# Editing an antibody Fv against the mRNA interferase RelE/StbE

The target was the mRNA interferase RelE/StbE from a Methanofollis species.

Target sequence: MIWRIVITPGAERDFTRFQLHEKQRIKNRLYQLAEEPHPRRHLKKLKGHQDSPLYSLRVGRFRILLALEDDTLVIIVIEIGDRRNIYKSY

Starting Fv, numbered sequentially along each chain: VH: EVQLVESGGGLVKPGGSLKLSCAASGFTFSDYHMSWVRQTPEKRLEWVATISAGGGNTYYPDSVKGRFTISRDNAKNSLYLQMSSLRSEDTAMYYCARFPTGTLNGDIRNYWGQGTSVTVSS VL: EIVLTQSPALMAASPGEKVTITCSVSLSITSSGLFWYQQKSETSPKPWIYGASKLESGVPVRFSGSGSGTSYSLTISSMEAEDAATYYCQQLYDYPLTFGGGTKLEIK

Backbone model:
Amino acid sequence: MIWRIVITPGAERDFTRFQLHEKQRIKNRLYQLAEEPHPRRHLKKLKGHQDSPLYSLRVGRFRILLALEDDTLVIIVIEIGDRRNIYKSY
Amino acid sequence: EVQLVESGGGLVKPGGSLKLSCAASGFTFSDYHMSWVRQTPEKRLEWVATISAGGGNTYYPDSVKGRFTISRDNAKNSLYLQMSSLRSEDTAMYYCARFPTGTLNGDIRNYWGQGTSVTVSS
Amino acid sequence: EIVLTQSPALMAASPGEKVTITCSVSLSITSSGLFWYQQKSETSPKPWIYGASKLESGVPVRFSGSGSGTSYSLTISSMEAEDAATYYCQQLYDYPLTFGGGTKLEIK
């Protein structure tokens, strides 16, 4: 299956903090994920989100917070941060 | 406005090589996957190749795999198709296309160029 | 490989007739991955319907698209002479990307 990737304004802002090679590494991993037959196999499902499941993708020292919309095959990038610091307050 | 302009088509003998170019404008080229599509003289439409926005991933159908190479130069907003070992069945109109496969910012529309003609004949 | 089978391959319609063209997909896909093109003689294919049901800019409202899963259709509520063309469906759901064989629509 081929997914589309949507970067939220919050995630766009997160990108501005990273070096060029880091941005490219994250983008390339997202492209690979979008073209996986079963993208969830590469994701960690985050607990505590009963109605709207969220996922985590690891790229080196970064974690990427994602939502998946199966009806439209859209991967929504919500947040990108350092692995030690990416915790959802809600 | 999205614009895609192909060039480099022509007449070539079987076994020959040809390189097609596509100049893109009106969008952030480096954010989008790009594709080549062809239409045969029988009017059949065939996907030929796709390259990821960053250039790191390429995809081909079996019919051209190993003979065609898609590439891009994001600094020049340009897409390329290197064709080698050409056969008569490669005769077609070749189109540059932007399909919304795997793109980072969700314009779900397709955009096509005007096409460039390739004829493979003795 | 996802095969798109269009039906009919060739048809004719009188002005004012309702026209329905079908695209059968060999496995279930999402409607967001289904597209239609109109092509007239000596021109390139023109994007016509995207996401199975959404009309491109400038497409007359007499056109509509519908379907889900394995069955999709393009409908013209009232045929006009300018609608004579070849219509193609395309899927962007999975590689290899594939097209239907086309439906040639003629005016009677």
């Amino acid at each position: 299956m081929i997914w589309r990737i949507v970067i939220t304004p919050g995630a766009e802002r997160d990108f501005t903090r990273f070096q060029l090679h880091e941005k490219q590494r994250i983008k390339n991993r997202l492209y690979q994920l979008a073209e996986e037959p079963h993208p969830r196999r590469h994701l960690k499902k985050l607990k505590g989100h009963q109605d709207s499941p969220l996922y985590s993708l690891r790229v080196g020292r970064f974690r990427i917070l994602l939502a998946l919309e199966d009806d439209t095959l859209v991967i929504i990038v919500i947040e990108i941060g350092d692995r030690r610091n990416i915790y959802k307050s809600y | 406005e999205v614009q895609l302009v192909e060039s480099g088509g022509g007449l070539v003998k079987p076994g020959g090589s040809l390189k097609l170019s596509c100049a893109a404008s009106g969008f952030t080229f480096s954010d989008y996957h790009m594709s080549w599509v062809r239409q045969t003289p029988e009017k059949r439409l065939e996907w030929v190749a796709t390259i990821s926005a960053g250039g790191g991933n390429t995809y081909y159908p079996d019919s051209v795999k190993g003979r065609f190479t898609i590439s891009r130069d994001n600094a020049k907003n340009s897409l390329y198709l290197q064709m080698s070992s050409l056969r008569s069945e490669d005769t077609a109109m070749y189109y540059c296309a932007r399909f919304p496969t795997g793109t980072l910012n969700g314009d779900i529309r397709n955009y096509w160029g005007q096409g460039t003609s390739v004829t493979v004949s003795s | 490989e996802i095969v798109l089978t269009q039906s009919p391959a060739l048809m004719a319609a009188s002005p004012g007739e309702k026209v329905t063209i079908t695209c059968s997909v060999s496995l279930s896909i999402t409607s967001s991955g289904l597209f239609w093109y109109q092509q007239k003689s000596e021109t390139s294919p023109k994007p016509w319907i995207y996401g199975a049901s959404k009309l491109e800019s400038g497409v007359p409202v007499r056109f509509s698209g519908s379907g889900s899963g394995t069955s999709y259709s393009l409908t013209i509520s009232s045929m006009e002479a300018e609608d004579a063309a070849t219509y193609y469906c395309q899927q962007l759901y999975d590689y290899p990307l594939t097209f239907g064989g086309g439906t040639k629509l003629e005016i009677k």

All structures and binding effects here are model predictions, and experiments might show something different.

## Trial 1

Light-chain D94Y and Y95S were predicted to diminish binding, so the starting design remained the template. In CDR-L3, D94 had hydrogen-bonded to the backbone of target M1, while Y95 had packed against target I2 and hydrogen-bonded to E35. The variant could not be placed reliably, perhaps partly because serine was too short to bridge those residues.

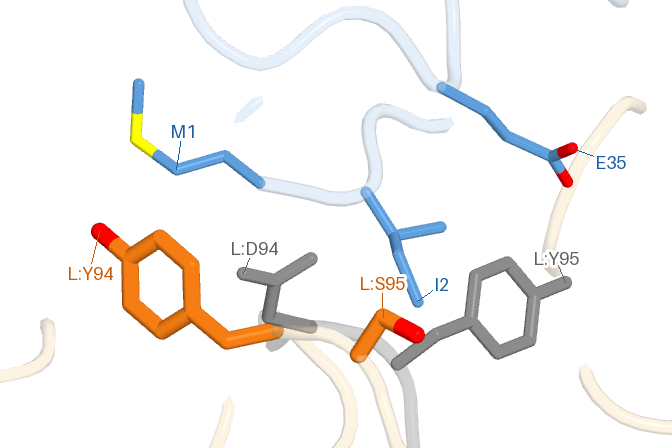
Light-chain Y95S and D94Y near target M1, I2 and E35, overlaid on the earlier pose, with old side chains gray, new ones orange and target residues blue. In every panel, a dashed line is a polar contact in that particular model; a bond that most other predictions lack is treated as absent in the text.

## Trial 2

Pairing light-chain S32N with Y93E was predicted to diminish binding. S32, in CDR-L1, had hydrogen-bonded to the backbone of target T72, and Y93 had rested on target M1 and L73. No dependable pose emerged, but a charged glutamate plausibly suited that nonpolar patch poorly.

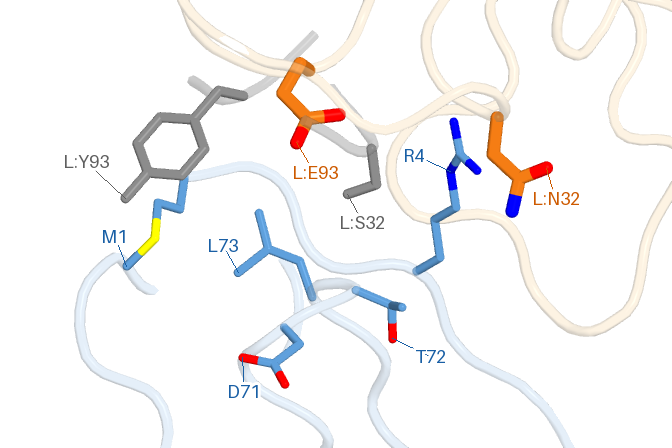
Light-chain Y93E and S32N beside target M1, T72 and L73.

## Trial 3

Heavy-chain H33K with light-chain S32H was also predicted to diminish binding, and the pose became uncertain. In CDR-H1, H33 had packed on target Y31 and hydrogen-bonded to E35. Lysine offered a complementary charge but no ring, while the new light-chain histidine may have crowded target T72.

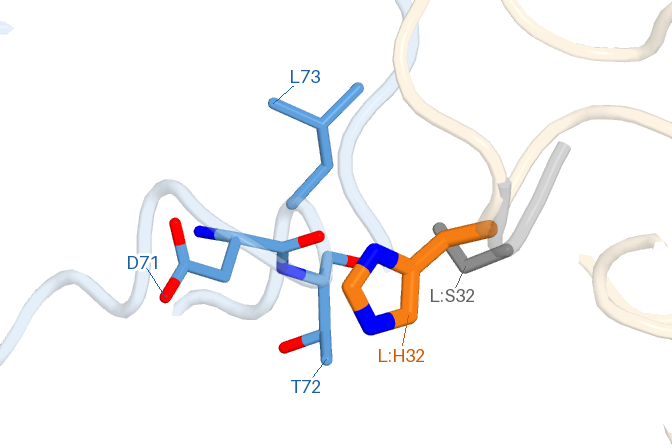
Light-chain S32H, overlaid on the earlier pose, near target D71, T72 and L73.

## Trial 4

For heavy-chain Y59K and light-chain Y93M, the prediction was diminished binding. Y59, in CDR-H2, had packed against target E35 and hydrogen-bonded to it. Both edits exchanged a rigid ring for a flexible chain, which may explain why no convincing pose was found.

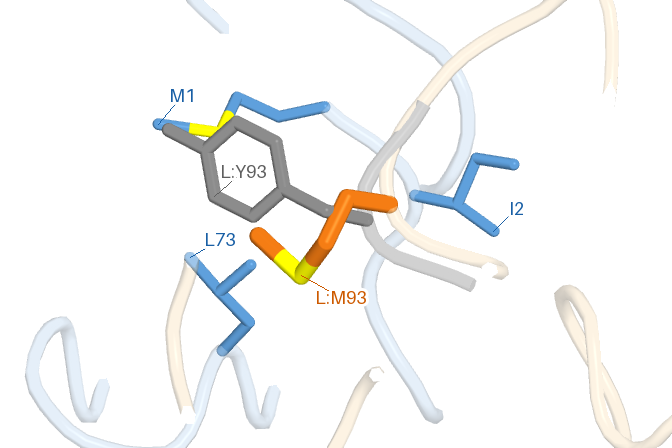
Light-chain Y93M with target M1, I2 and L73.

## Trial 5

Heavy-chain G54T and light-chain D94E were predicted to boost binding, giving a new template. G54, in CDR-H2, had only grazed the target helix, whereas threonine hydrogen-bonded to target N28 and packed against N28 and Y31. Light-chain E94 lost the aspartate's hold on target M1, and light-chain S32 stopped packing on T72. The helix contacts seemed the likelier source of the gain, although neither edit was tested alone.

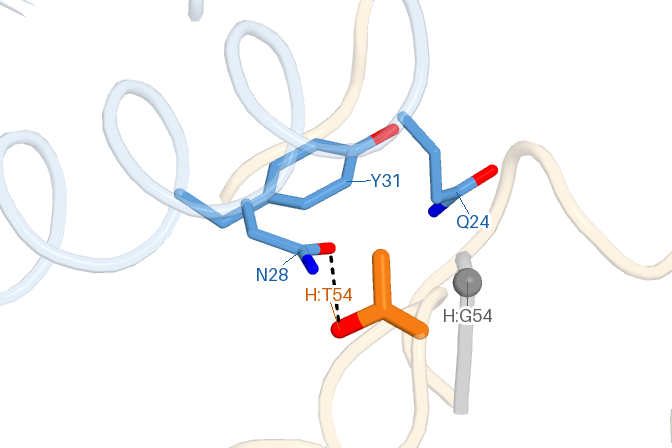
Heavy-chain G54T facing target Q24, N28 and Y31.

## Trial 6

Heavy-chain T101K plus light-chain E94I was predicted to diminish binding sharply, with no reliable pose. T101, in CDR-H3, had packed on target I2, while E94 had made little contact. Placing lysine near the nonpolar I2 and positively charged R4 of the target may have been costly.

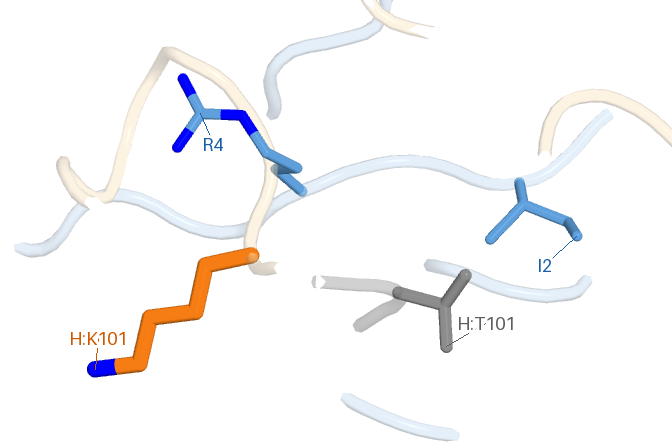
Heavy-chain T101K, overlaid on the earlier pose, beside target I2 and R4.

## Trial 7

A boost in binding was predicted for heavy-chain Y59H with light-chain T30I, and both entered the template. Histidine preserved the tyrosine's packing and hydrogen bond to target E35. In CDR-L1, threonine had packed on target L73, and the larger, nonpolar isoleucine covered T72 as well. Heavy-chain T54 shifted its packing from target N28 to K27, and heavy-chain H33 lost its hydrogen bond to E35. Broader coverage of the target loop may have outweighed that loss.

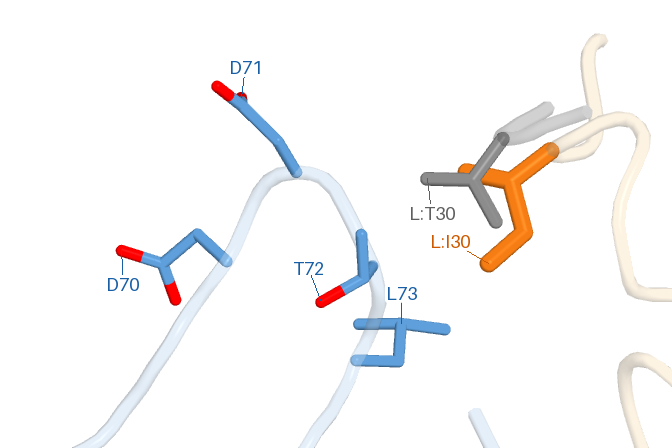
Light-chain T30I near target D71, T72 and L73.

## Trial 8

Together, heavy-chain A53I and T101F were predicted to diminish binding. In CDR-H2, isoleucine extended alanine's contact with target Y31 to K27 and N28, while phenylalanine kept the contact with target I2. Light-chain Y95 gained a hydrogen bond to target E35, but heavy-chain T54 and H59 lost their packing on K27 and E35, respectively. The added bulk may have displaced useful neighbors.

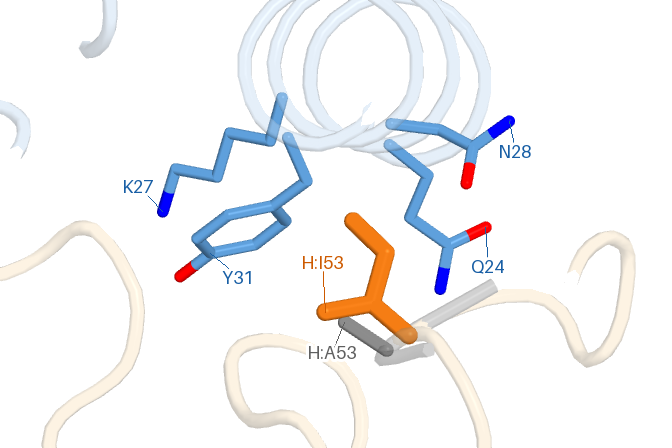
Heavy-chain A53I near target K27, N28 and Y31, with the old binder overlaid on the new pose.

## Trial 9

Light-chain L92V and Y95T were predicted to diminish binding greatly. L92 had merely brushed target I2, whereas Y95 had packed on I2 and E35. As in trial 1, a variant with a small side chain at position 95 lacked a credible pose, suggesting that the ring's reach mattered.

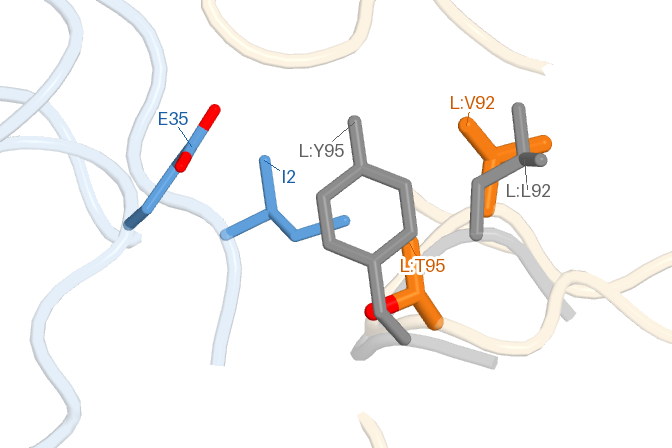
Light-chain Y95T and L92V with target I2 and E35.

## Trial 10

The reversions heavy-chain T54G and light-chain I30T were predicted to diminish binding. Glycine gave up the hydrogen bond to target N28 and the packing on K27 and Y31. Light-chain T30 touched target D71 and L73 instead of T72 and L73. Light-chain S32 regained its hold on target T72, but light-chain Y95 lost its packing on E35.

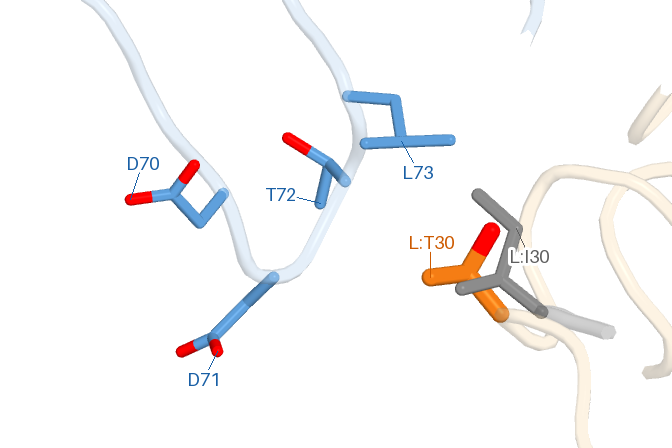
Light-chain I30T beside target D71, T72 and L73.

## Trial 11

Heavy-chain T103F alone was predicted to boost binding and was carried into the template. Threonine had scarcely reached target I5, but phenylalanine packed against I5 and I7 on the strand and K27 and Y31 on the helix. The large ring apparently suited this mostly nonpolar groove.

The surrounding CDR-H3 contacts also changed. Heavy-chain L104 left the side chains of target I5 and I7 and packed on R4, while heavy-chain T101 left I2. Heavy-chain P100 and G102 gained backbone hydrogen bonds to target R4 and I5, respectively.

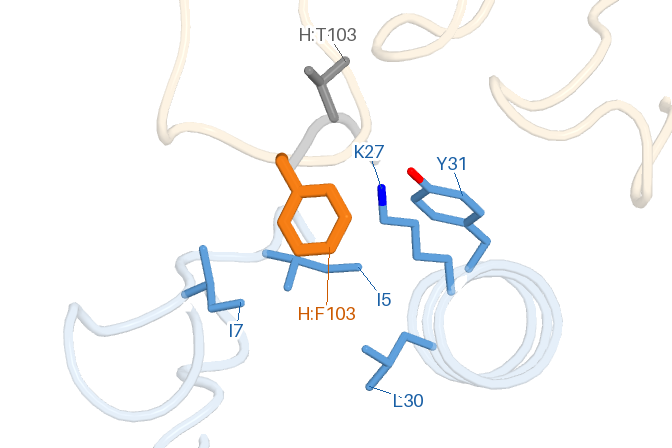
Heavy-chain T103F among target I5, I7, K27, L30 and Y31.

## Trial 12

With heavy-chain T54G and light-chain I30V, binding was predicted to diminish. Glycine lost the packing on target Q24 and K27 and the hydrogen bond to N28, and the shorter valine kept target L73 but not T72. Heavy-chain F103 newly reached target L30, apparently without compensating.

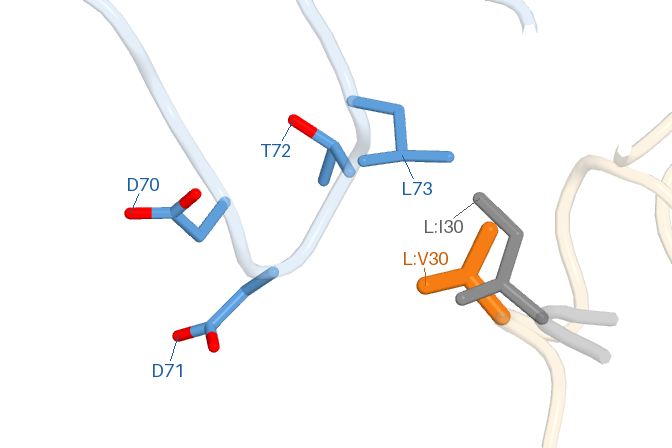
Light-chain I30V near target T72 and L73.

## Trial 13

Heavy-chain N57V and N105E were predicted to diminish binding severely, leaving no trustworthy pose. N57, in CDR-H2, had only skimmed the target helix, but N105, in CDR-H3, had packed on target V6 and I7 and hydrogen-bonded to the I7 backbone. Glutamate lacks asparagine's side-chain hydrogen-bond donor and may have fitted this strand badly.

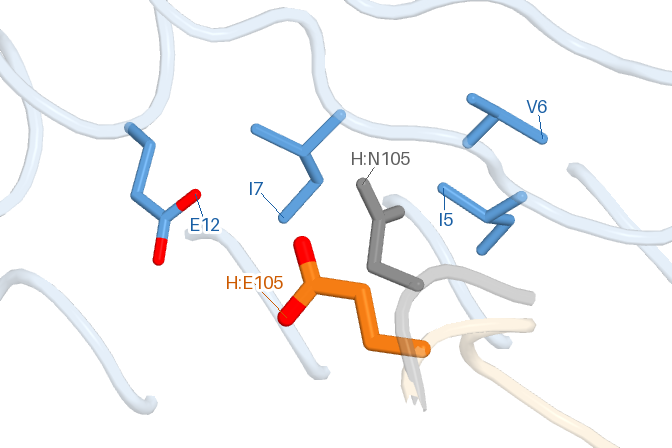
Heavy-chain N105E with target I5, V6, I7 and E12.

## Trial 14

Light-chain S32T with L97Y was predicted to diminish binding markedly. Threonine, like serine, hardly touched target R4 and T72, while the CDR-L3 tyrosine packed on target I2, which leucine had only grazed. These contacts did not explain the decline.

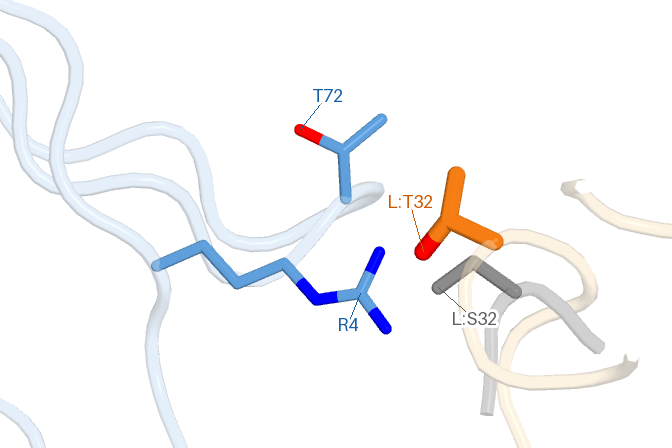
Light-chain S32T near target R4 and T72.

## Trial 15

Heavy-chain N57L was predicted to leave binding essentially unchanged, and the template was retained. Leucine packed on target Y31 and Q32, where asparagine had made only glancing contact. Extra packing at this spot seemed to offer little.

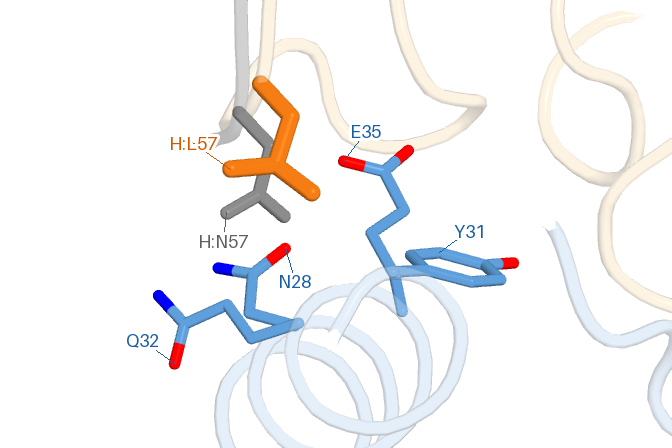
Heavy-chain N57L facing target N28, Y31, Q32 and E35.

## The resulting design and the target's preferences

The best design, from trial 11, carried heavy-chain G54T, Y59H and T103F and light-chain T30I and D94E. It was predicted to bind far better than the starting Fv, with moderate confidence in the modelled interface.

Final sequence: VH: EVQLVESGGGLVKPGGSLKLSCAASGFTFSDYHMSWVRQTPEKRLEWVATISATGGNTHYPDSVKGRFTISRDNAKNSLYLQMSSLRSEDTAMYYCARFPTGFLNGDIRNYWGQGTSVTVSS VL: EIVLTQSPALMAASPGEKVTITCSVSLSIISSGLFWYQQKSETSPKPWIYGASKLESGVPVRFSGSGSGTSYSLTISSMEAEDAATYYCQQLYEYPLTFGGGTKLEIK

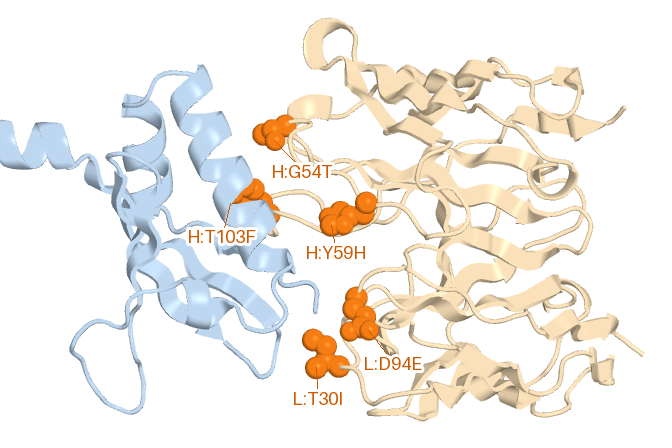
The final complex, with the target pale blue, the binder pale orange and side chains that differ from the start shown as orange spheres.

The predictions favored a large aromatic side chain at heavy-chain 103, between target I5, I7, K27 and Y31, and this was the only gain traced to a single edit. Around it, the CDR-H3 backbone hydrogen-bonded along the target strand, with a neutral asparagine at heavy-chain 105.

Evidence elsewhere came from paired edits. Along the target helix, the predictions favored threonine at heavy-chain 54 for N28, a hydrogen-bonding ring at heavy-chain 59 for E35, and the existing heavy-chain H33 and A53 against Y31. On the light chain, they favored isoleucine at 30 over target T72 and L73, tyrosine at 93 against M1 and L73, and tyrosine at 95 against I2 and E35.

They disfavored variants that replaced these rings with small or flexible side chains, enlarged light-chain S32, or put charges at heavy-chain 101 or 105. Additional contact alone did not ensure better predicted binding.